The starting design was a 65-residue minibinder against a bacterial recombinase family protein, with two of its helices lying against a helical patch of the target. All structures and outcomes here are model predictions, and experiments might show different effects on binding.

The target sequence: MEQKRAWIYCRLALNGPESAELLTAQRSRLETYAKEQSFEIVGTSSDIASGIGFDNRTGLVEFQNEAADGNVDILLVSDLSRLGQASEATLQYWFLLRDFNVSVHTADSGKVDMSVDPIIEKILSWA

The starting binder: NNFSGYPKRTQKKLRYNYKRYNELQAELDEALEEAARTGEPDERKIATLKIEISGTTFLIKYYMQ

Computed backbone of the complex, before any changes:
Amino acid sequence: MEQKRAWIYCRLALNGPESAELLTAQRSRLETYAKEQSFEIVGTSSDIASGIGFDNRTGLVEFQNEAADGNVDILLVSDLSRLGQASEATLQYWFLLRDFNVSVHTADSGKVDMSVDPIIEKILSWA
Amino acid sequence: NNFSGYPKRTQKKLRYNYKRYNELQAELDEALEEAARTGEPDERKIATLKIEISGTTFLIKYYMQ
Repeated sequence: MEQKRAWIYCRLALNGPESAELLTAQRSRLETYAKEQSFEIVGTSSDIASGIGFDNRTGLVEFQNEAADGNVDILLVSDLSRLGQASEATLQYWFLLRDFNVSVHTADSGKVDMSVDPIIEKILSWA
Repeated sequence: NNFSGYPKRTQKKLRYNYKRYNELQAELDEALEEAARTGEPDERKIATLKIEISGTTFLIKYYMQ
């Protein structure tokens, strides 16, 4: 059985004197999570970017290029806020990751449900 | 659709997603026709198909840009 290949992605909203230390702490936490899950770490990247949308994130684009080539199975982040804040952009990103056969895991909550089911339940509960 | 102006891998993704788009549209049309015939719409199925069509449309636009 083949080991899952994980990409570690870290993000800070603001650049500051502690940015390198904070990014290192995020990476170390995700490295520990990957070891606990027996994932192979195949890449790491990071961004310092205030986060609306995905367009200005060179580190995330690096991940996307490798994922598009079929080289990544898992995207690891500390929590979902690292990927973005807008719900429509998040749904579109889920479709992109599903198209690449990539699952998302967070260090705080584990594997993310990337299906449309949570969205359907929300819509139907409000109707 | 003629995708010959795109890289080969992009062409494969476009063909796949257009096929999926057409399949999802046909499923939605069938579900709506059944709802009209019975008076009992399958609201979960219809909502699911609409969201899947929206996501597939996004993927087509993503690969065409």

The binder's second helix made most of the contacts. Its R44, I51, F58, L59 and Y62 lay along a largely nonpolar stretch of the target that included Q92, F95, L96, V116, I120 and L124. From the same helix, R44 formed a salt bridge with the target's E121, E52 formed one with R98, and Y63 hydrogen-bonded to D99. On the first helix, R9 paired with the target's D69 and K13 with D99, while R20 sat near the like-charged R98. Each trial below was built on, and compared with, the best design up to that point, which I call the parent.

Trial 1 made the substitution I51A, which was expected to hurt binding badly. The binder's isoleucine had rested against the target's F95, V116 and I120, and alanine reached only I120. Farther along the helix, the binder's R44 gained a salt bridge with D117 but came away from I120 and L124. A methyl group probably left too much of this hydrophobic surface uncovered, and the new ion pair did not make up for it.

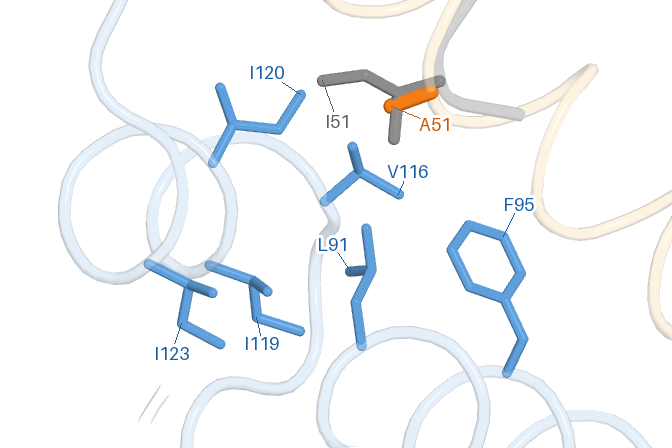
I51A is shown with the target's F95, V116 and I120 among the nearby residues, with the old side chain in gray, the new one in orange and target residues in blue. Throughout, dashed lines are the polar contacts of just the one model drawn; a bond that most other predictions lack is treated as absent in the text.

In trial 2, N17Y on the first helix was expected to help. The asparagine had only grazed the target's D99, whereas the tyrosine lay against it and formed a hydrogen bond. Tyrosine is longer and carries a hydroxyl that can donate to a carboxylate, so the added reach plausibly explains the gain. This design became the parent.

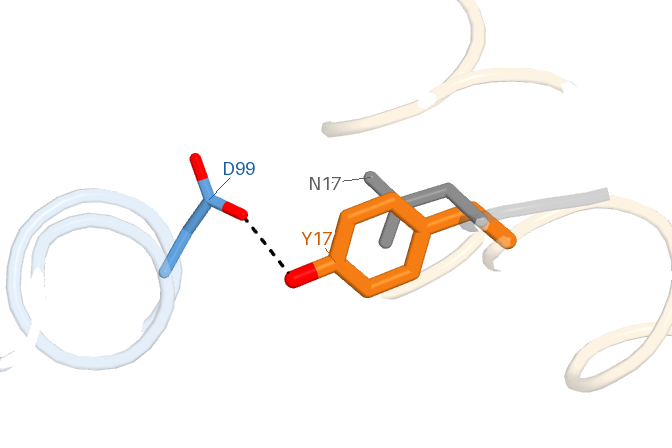
N17Y is shown beside the target's D99.

Trial 3 tried G55R, and the expected effect was a large loss of binding. The glycine had made only slight contact with the target's F95. Arginine pressed against F95 and R98, bringing its positive charge close to that of R98. The binder's T48 picked up I120 and F58 picked up F95, but I51 lost its contact with L91, and both E52 and L59 lost F95. My reading is that there was little room here, so a side chain displaced its neighbors, with charge repulsion perhaps adding to the cost.

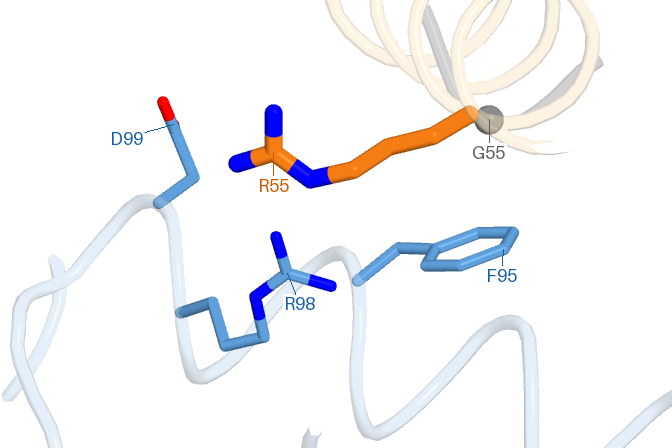
G55R is shown with the target's F95, R98 and D99.

The substitution in trial 4, L59F, was expected to hurt severely. The binder's leucine had nestled among the target's F95, L96 and D99, and with phenylalanine the design could not be placed on the target with confidence. Both side chains are hydrophobic, which suggests a problem of shape, such as a rigid ring failing to fit where a branched chain had.

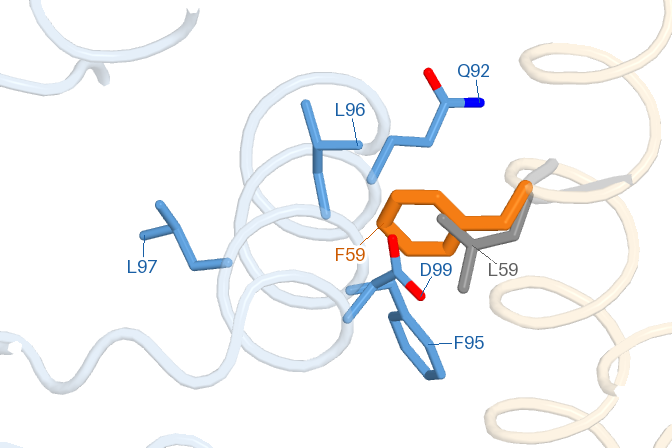
L59F is overlaid on the parent's pose, with the target's F95, L96 and D99 among the residues drawn.

With T56E in trial 5, binding was expected to suffer. The threonine had just brushed the target's F95, and the glutamate found no lasting partner. Elsewhere in the binder, I51 lost F95 and E52 lost its salt bridge with R98. The effect looked indirect, and the contacts did not show how it arose.

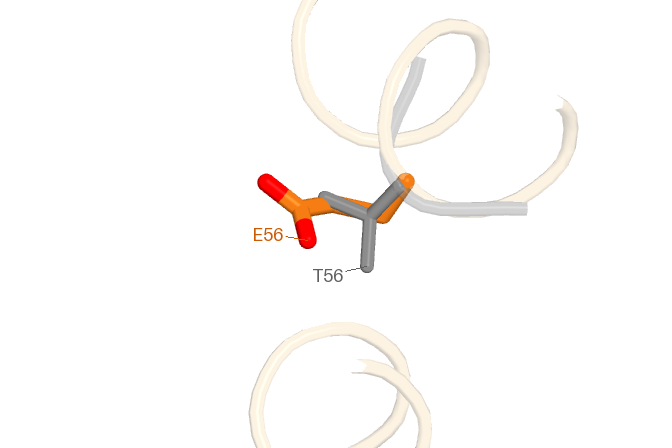
T56E is shown with no target residue near enough to be drawn.

Trial 6 combined R44M and G55W, a pair expected to do a great deal of harm. No reliable binding arrangement emerged. Methionine could not supply the salt bridge that the binder's R44 had made with E121, and tryptophan put a very large ring where glycine had sat beside the target's F95. Crowding at position 55 would agree with trial 3, but the two substitutions could not be judged separately.

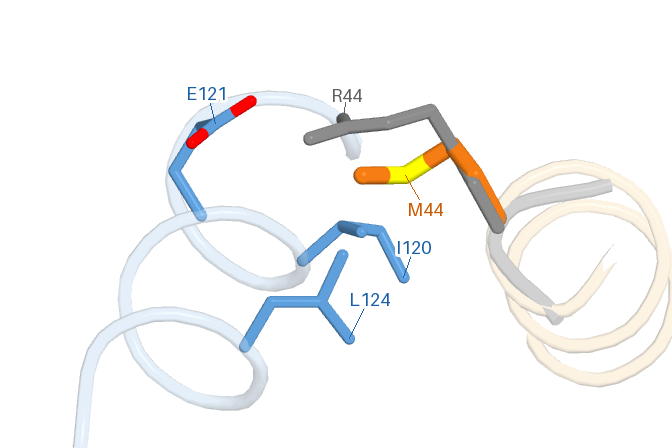
R44M is overlaid on the parent's pose, next to the target's I120, E121 and L124.

T56W, in trial 7, was expected to hurt heavily, and the modelled complex was too uncertain to interpret. The threonine's slight contact with the target's F95 does not explain such a drop. Since glutamate had also fared poorly, threonine may have been supporting the binder's own local structure, though that is a guess.

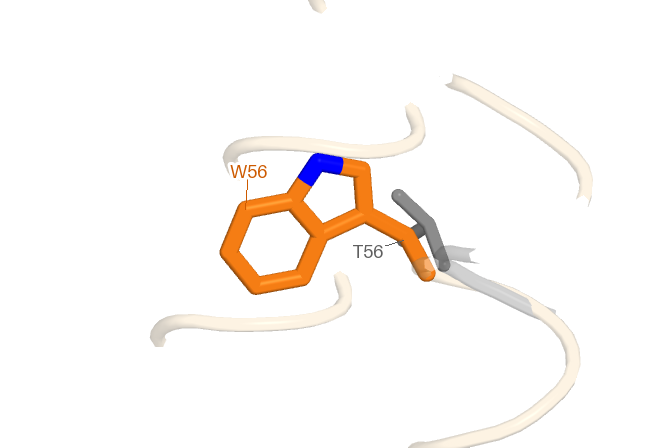
T56W is overlaid on the parent's pose, with no target residue close enough to appear.

Trial 8 returned to the first helix with K13F, which was expected to weaken binding sharply. The lysine had lain against the target's D99 and formed a salt bridge with it, while the phenylalanine made no consistent contact. An aromatic ring offers a carboxylate neither a positive charge nor a conventional hydrogen bond donor, so the missing ion pair was the likely cause.

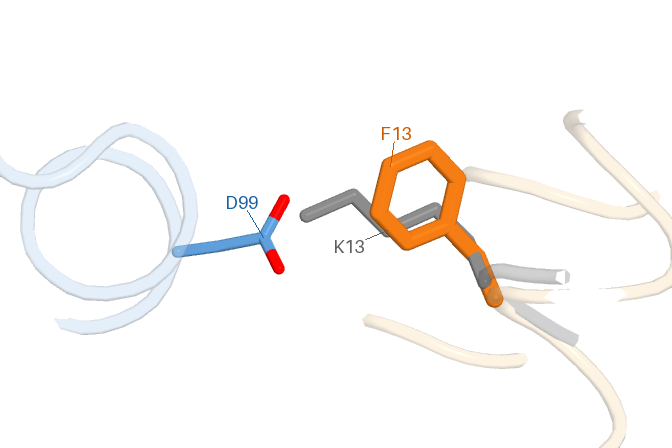
K13F is shown near the target's D99.

In trial 9, G55A and T56V together were expected to be very damaging. Alanine made fuller contact with the target's F95 than glycine had, and valine stayed clear of the target. Meanwhile the binder's E52 lost both its contact with F95 and its salt bridge with R98. Even a methyl at position 55 may have been enough to shift the helix, but T56E alone had also broken that salt bridge, so either substitution could have been responsible.

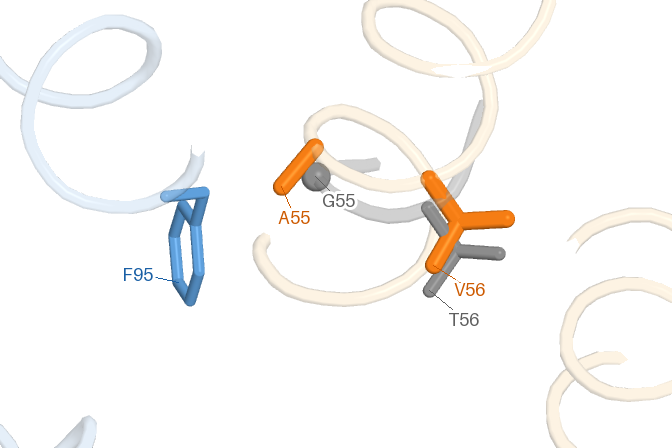
G55A and T56V are shown with the target's F95.

Trial 10 paired Y16F with Y62F and was expected to make little difference. Position 16 of the binder had no persistent target contact with either residue, and position 62 stayed against the target's L96. Neither hydroxyl appeared to contribute much, and the parent was kept.

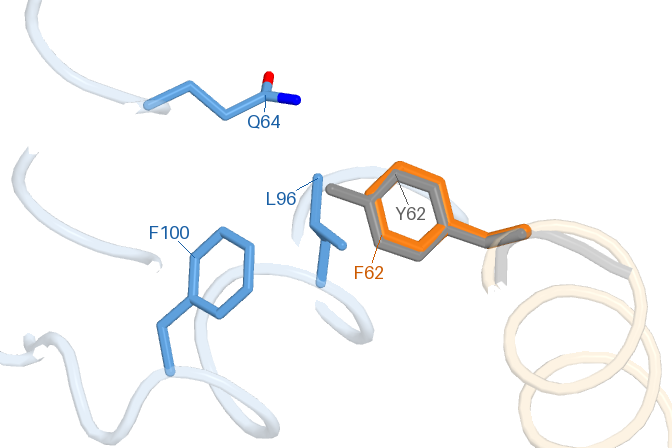
Y62F is shown with the target's Q64, L96 and F100.

A47S and I51S came together in trial 11, where the expected harm was large. In the parent, the binder's A47 had lightly touched I120, and I51 had been in contact with L91, F95, V116 and I120. The double serine variant had no dependable position on the target. Small polar side chains are a poor match for such a greasy surface, and trial 1 makes I51S the likelier culprit, although neither serine was tested alone.

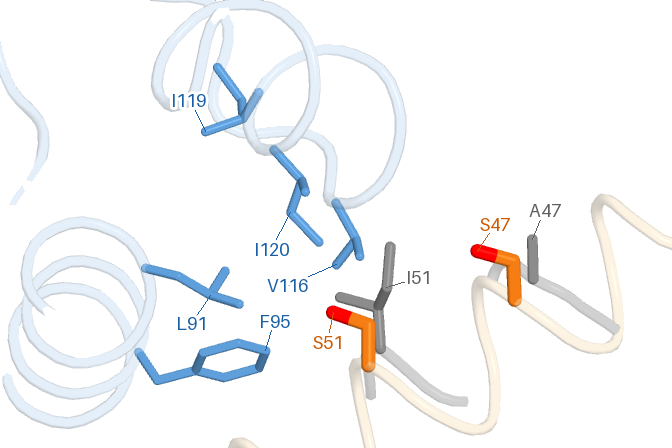
A47S and I51S are shown with the target's L91, F95, V116, I119 and I120.

Trial 12 took Y62F by itself, and binding was expected to stay about the same. The phenylalanine kept the contact with the target's L96 and added one with F100, while the binder's R44 slipped off L124. This supported the idea that the hydroxyl at position 62 was dispensable. The substitution was not carried forward.

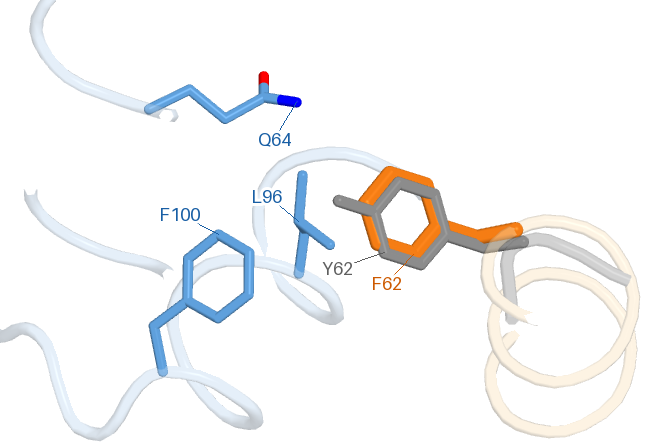
Y62F is shown alongside the target's Q64, L96 and F100.

For trial 13 the substitutions were F58L and Y62A, and they were expected to hurt a lot. Leucine still met the target's Q92, as phenylalanine had, but alanine no longer reached L96. Losing the ring at position 62 was the more visible change and would have left hydrophobic surface exposed. The smaller side chain at position 58 may have contributed too.

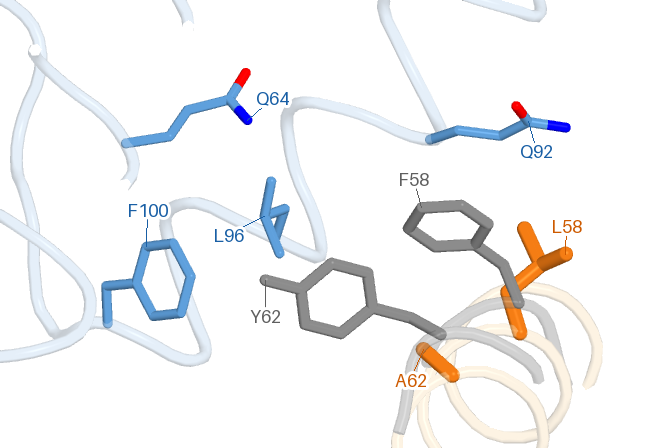
F58L and Y62A are shown with the target's Q64, Q92, L96 and F100.

Trial 14 introduced L59R, with a steep fall in binding expected. As with phenylalanine, the model could not settle on a placement for the binder. The target's D99 was nearby as a possible partner for arginine, but the leucine had also been covering F95 and L96. A long, charged side chain was probably hard to accommodate in that space.

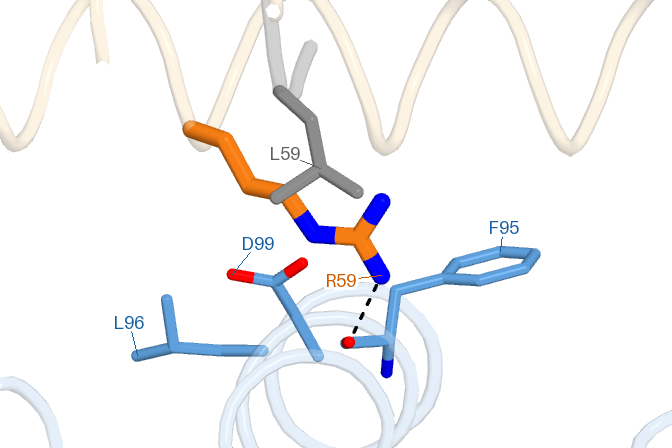
L59R is shown with the target's F95, L96 and D99.

In trial 15, L59N was expected to hurt, though less than the earlier substitutions at this position. Asparagine stayed against the target's F95 and hydrogen-bonded to its backbone, but gave up L96 and D99. The binder's F58 gained a contact with L96, and E52 lost its salt bridge with R98. Taken together, the variants at position 59 suggest that a side chain near leucine's size could fit, while a polar one could not replace its hydrophobic contacts.

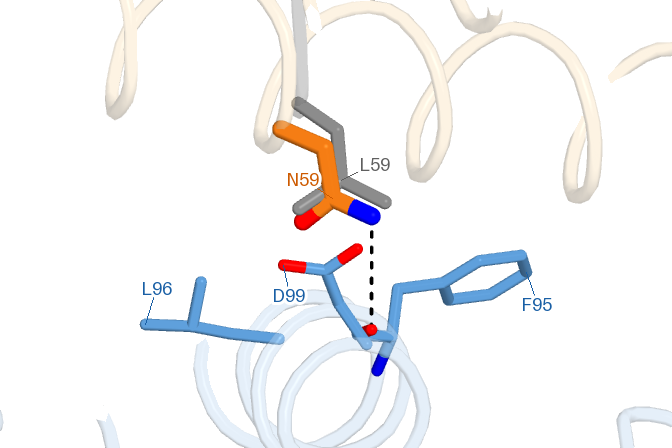
L59N is shown among the target's F95, L96 and D99.

R9S, the substitution in trial 16, was expected to be roughly neutral. It removed the binder's salt bridge with the target's D69, and serine made no regular contact in its place. Ion pairs at the rim of an interface often add little because water competes for both charges, which may be why this one mattered so much less than the one made by K13. The parent stayed as it was.

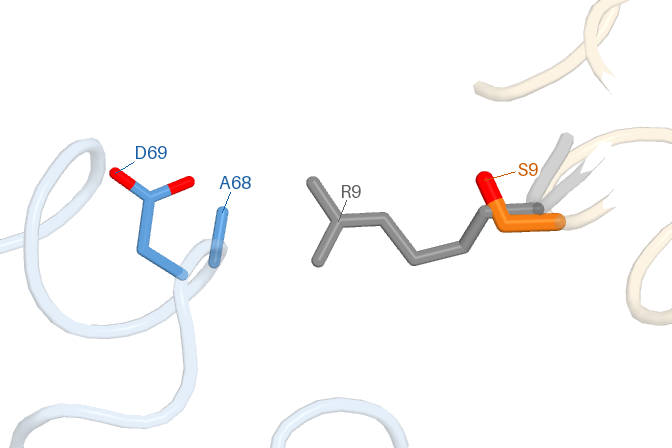
R9S is shown near the target's A68 and D69.

Trial 17 brought in R44Y and S54E, which together were expected to help. Tyrosine kept the arginine's contacts with the target's I120 and L124, and exchanged the salt bridge with E121 for a hydrogen bond with D117. The binder's A47 also settled more firmly against I120. Serine at position 54 had made no stable contact, and the glutamate sat near the target's E88, a like charge. A ring on the hydrophobic surface seems the more natural source of the gain, but neither substitution was tried alone. Both went into the new parent.

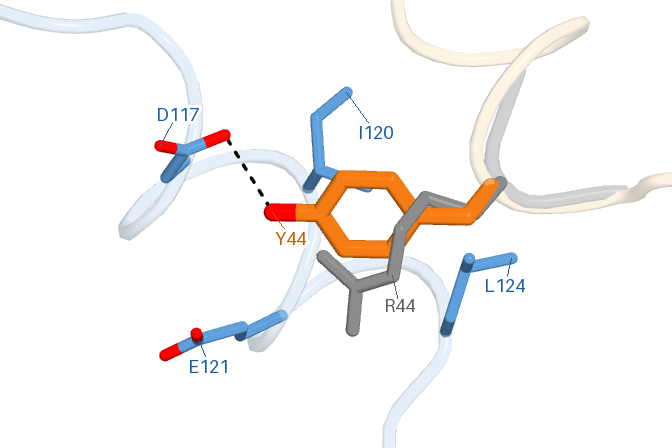
R44Y is shown with the target's D117, I120, E121 and L124.

In trial 18, E43Q was expected to hurt. Glutamate and glutamine each made only glancing contact with the target's L124, yet the binder's I51 lost its contact with F95. The contacts at position 43 did not account for the result.

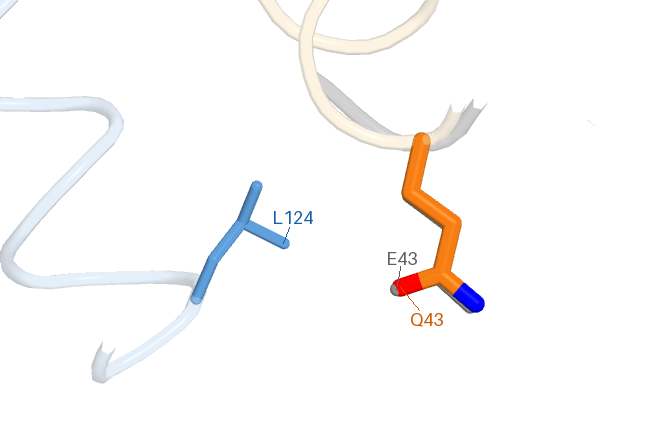
E43Q is shown beside the target's L124.

The best design overall was the one from trial 17, carrying N17Y, R44Y and S54E. It was expected to bind far better than the starting design, and its interface was predicted with confidence.

Its sequence: NNFSGYPKRTQKKLRYYYKRYNELQAELDEALEEAARTGEPDEYKIATLKIEIEGTTFLIKYYMQ

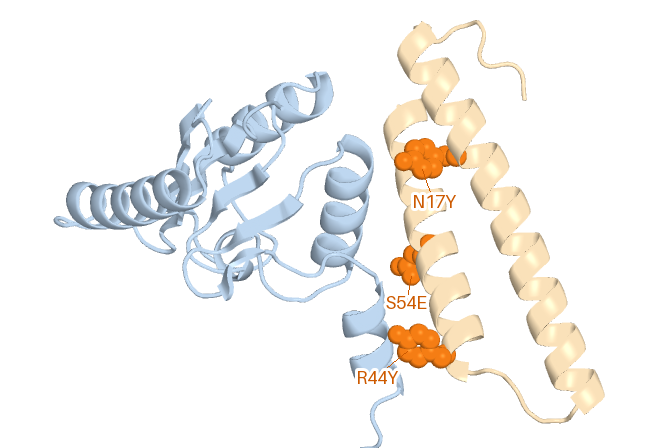
The whole final complex is shown with the target in pale blue, the binder in pale orange and the side chains that differ from the start as orange spheres.

For this target, the predictions favored a helix that fitted closely over the hydrophobic surface around F95. The clearest requirements in the binder were a substantial nonpolar side chain at position 51, where isoleucine covered the target's L91, F95, V116 and I120, and leucine at position 59 against F95 and L96. They also favored keeping F58 together with an aromatic ring at position 62, where tyrosine and phenylalanine served about equally. Tyrosine at position 44, introduced with E54, offered a ring for I120 and L124 and a hydrogen bond for D117.

The main polar anchor was the target's D99, where the predictions favored a positive charge at binder position 13 and a tyrosine at 17, alongside the existing Y63. The salt bridge from the binder's E52 to R98 was never tested directly, but it disappeared in several weaker designs, whereas the one from R9 to D69 was expendable. The changes to avoid, on these predictions, were shrinking position 51, putting a bulky or polar residue at 59, removing the charge at 13, adding bulk at G55, and replacing T56 or E43, even though those last three residues hardly touched the target.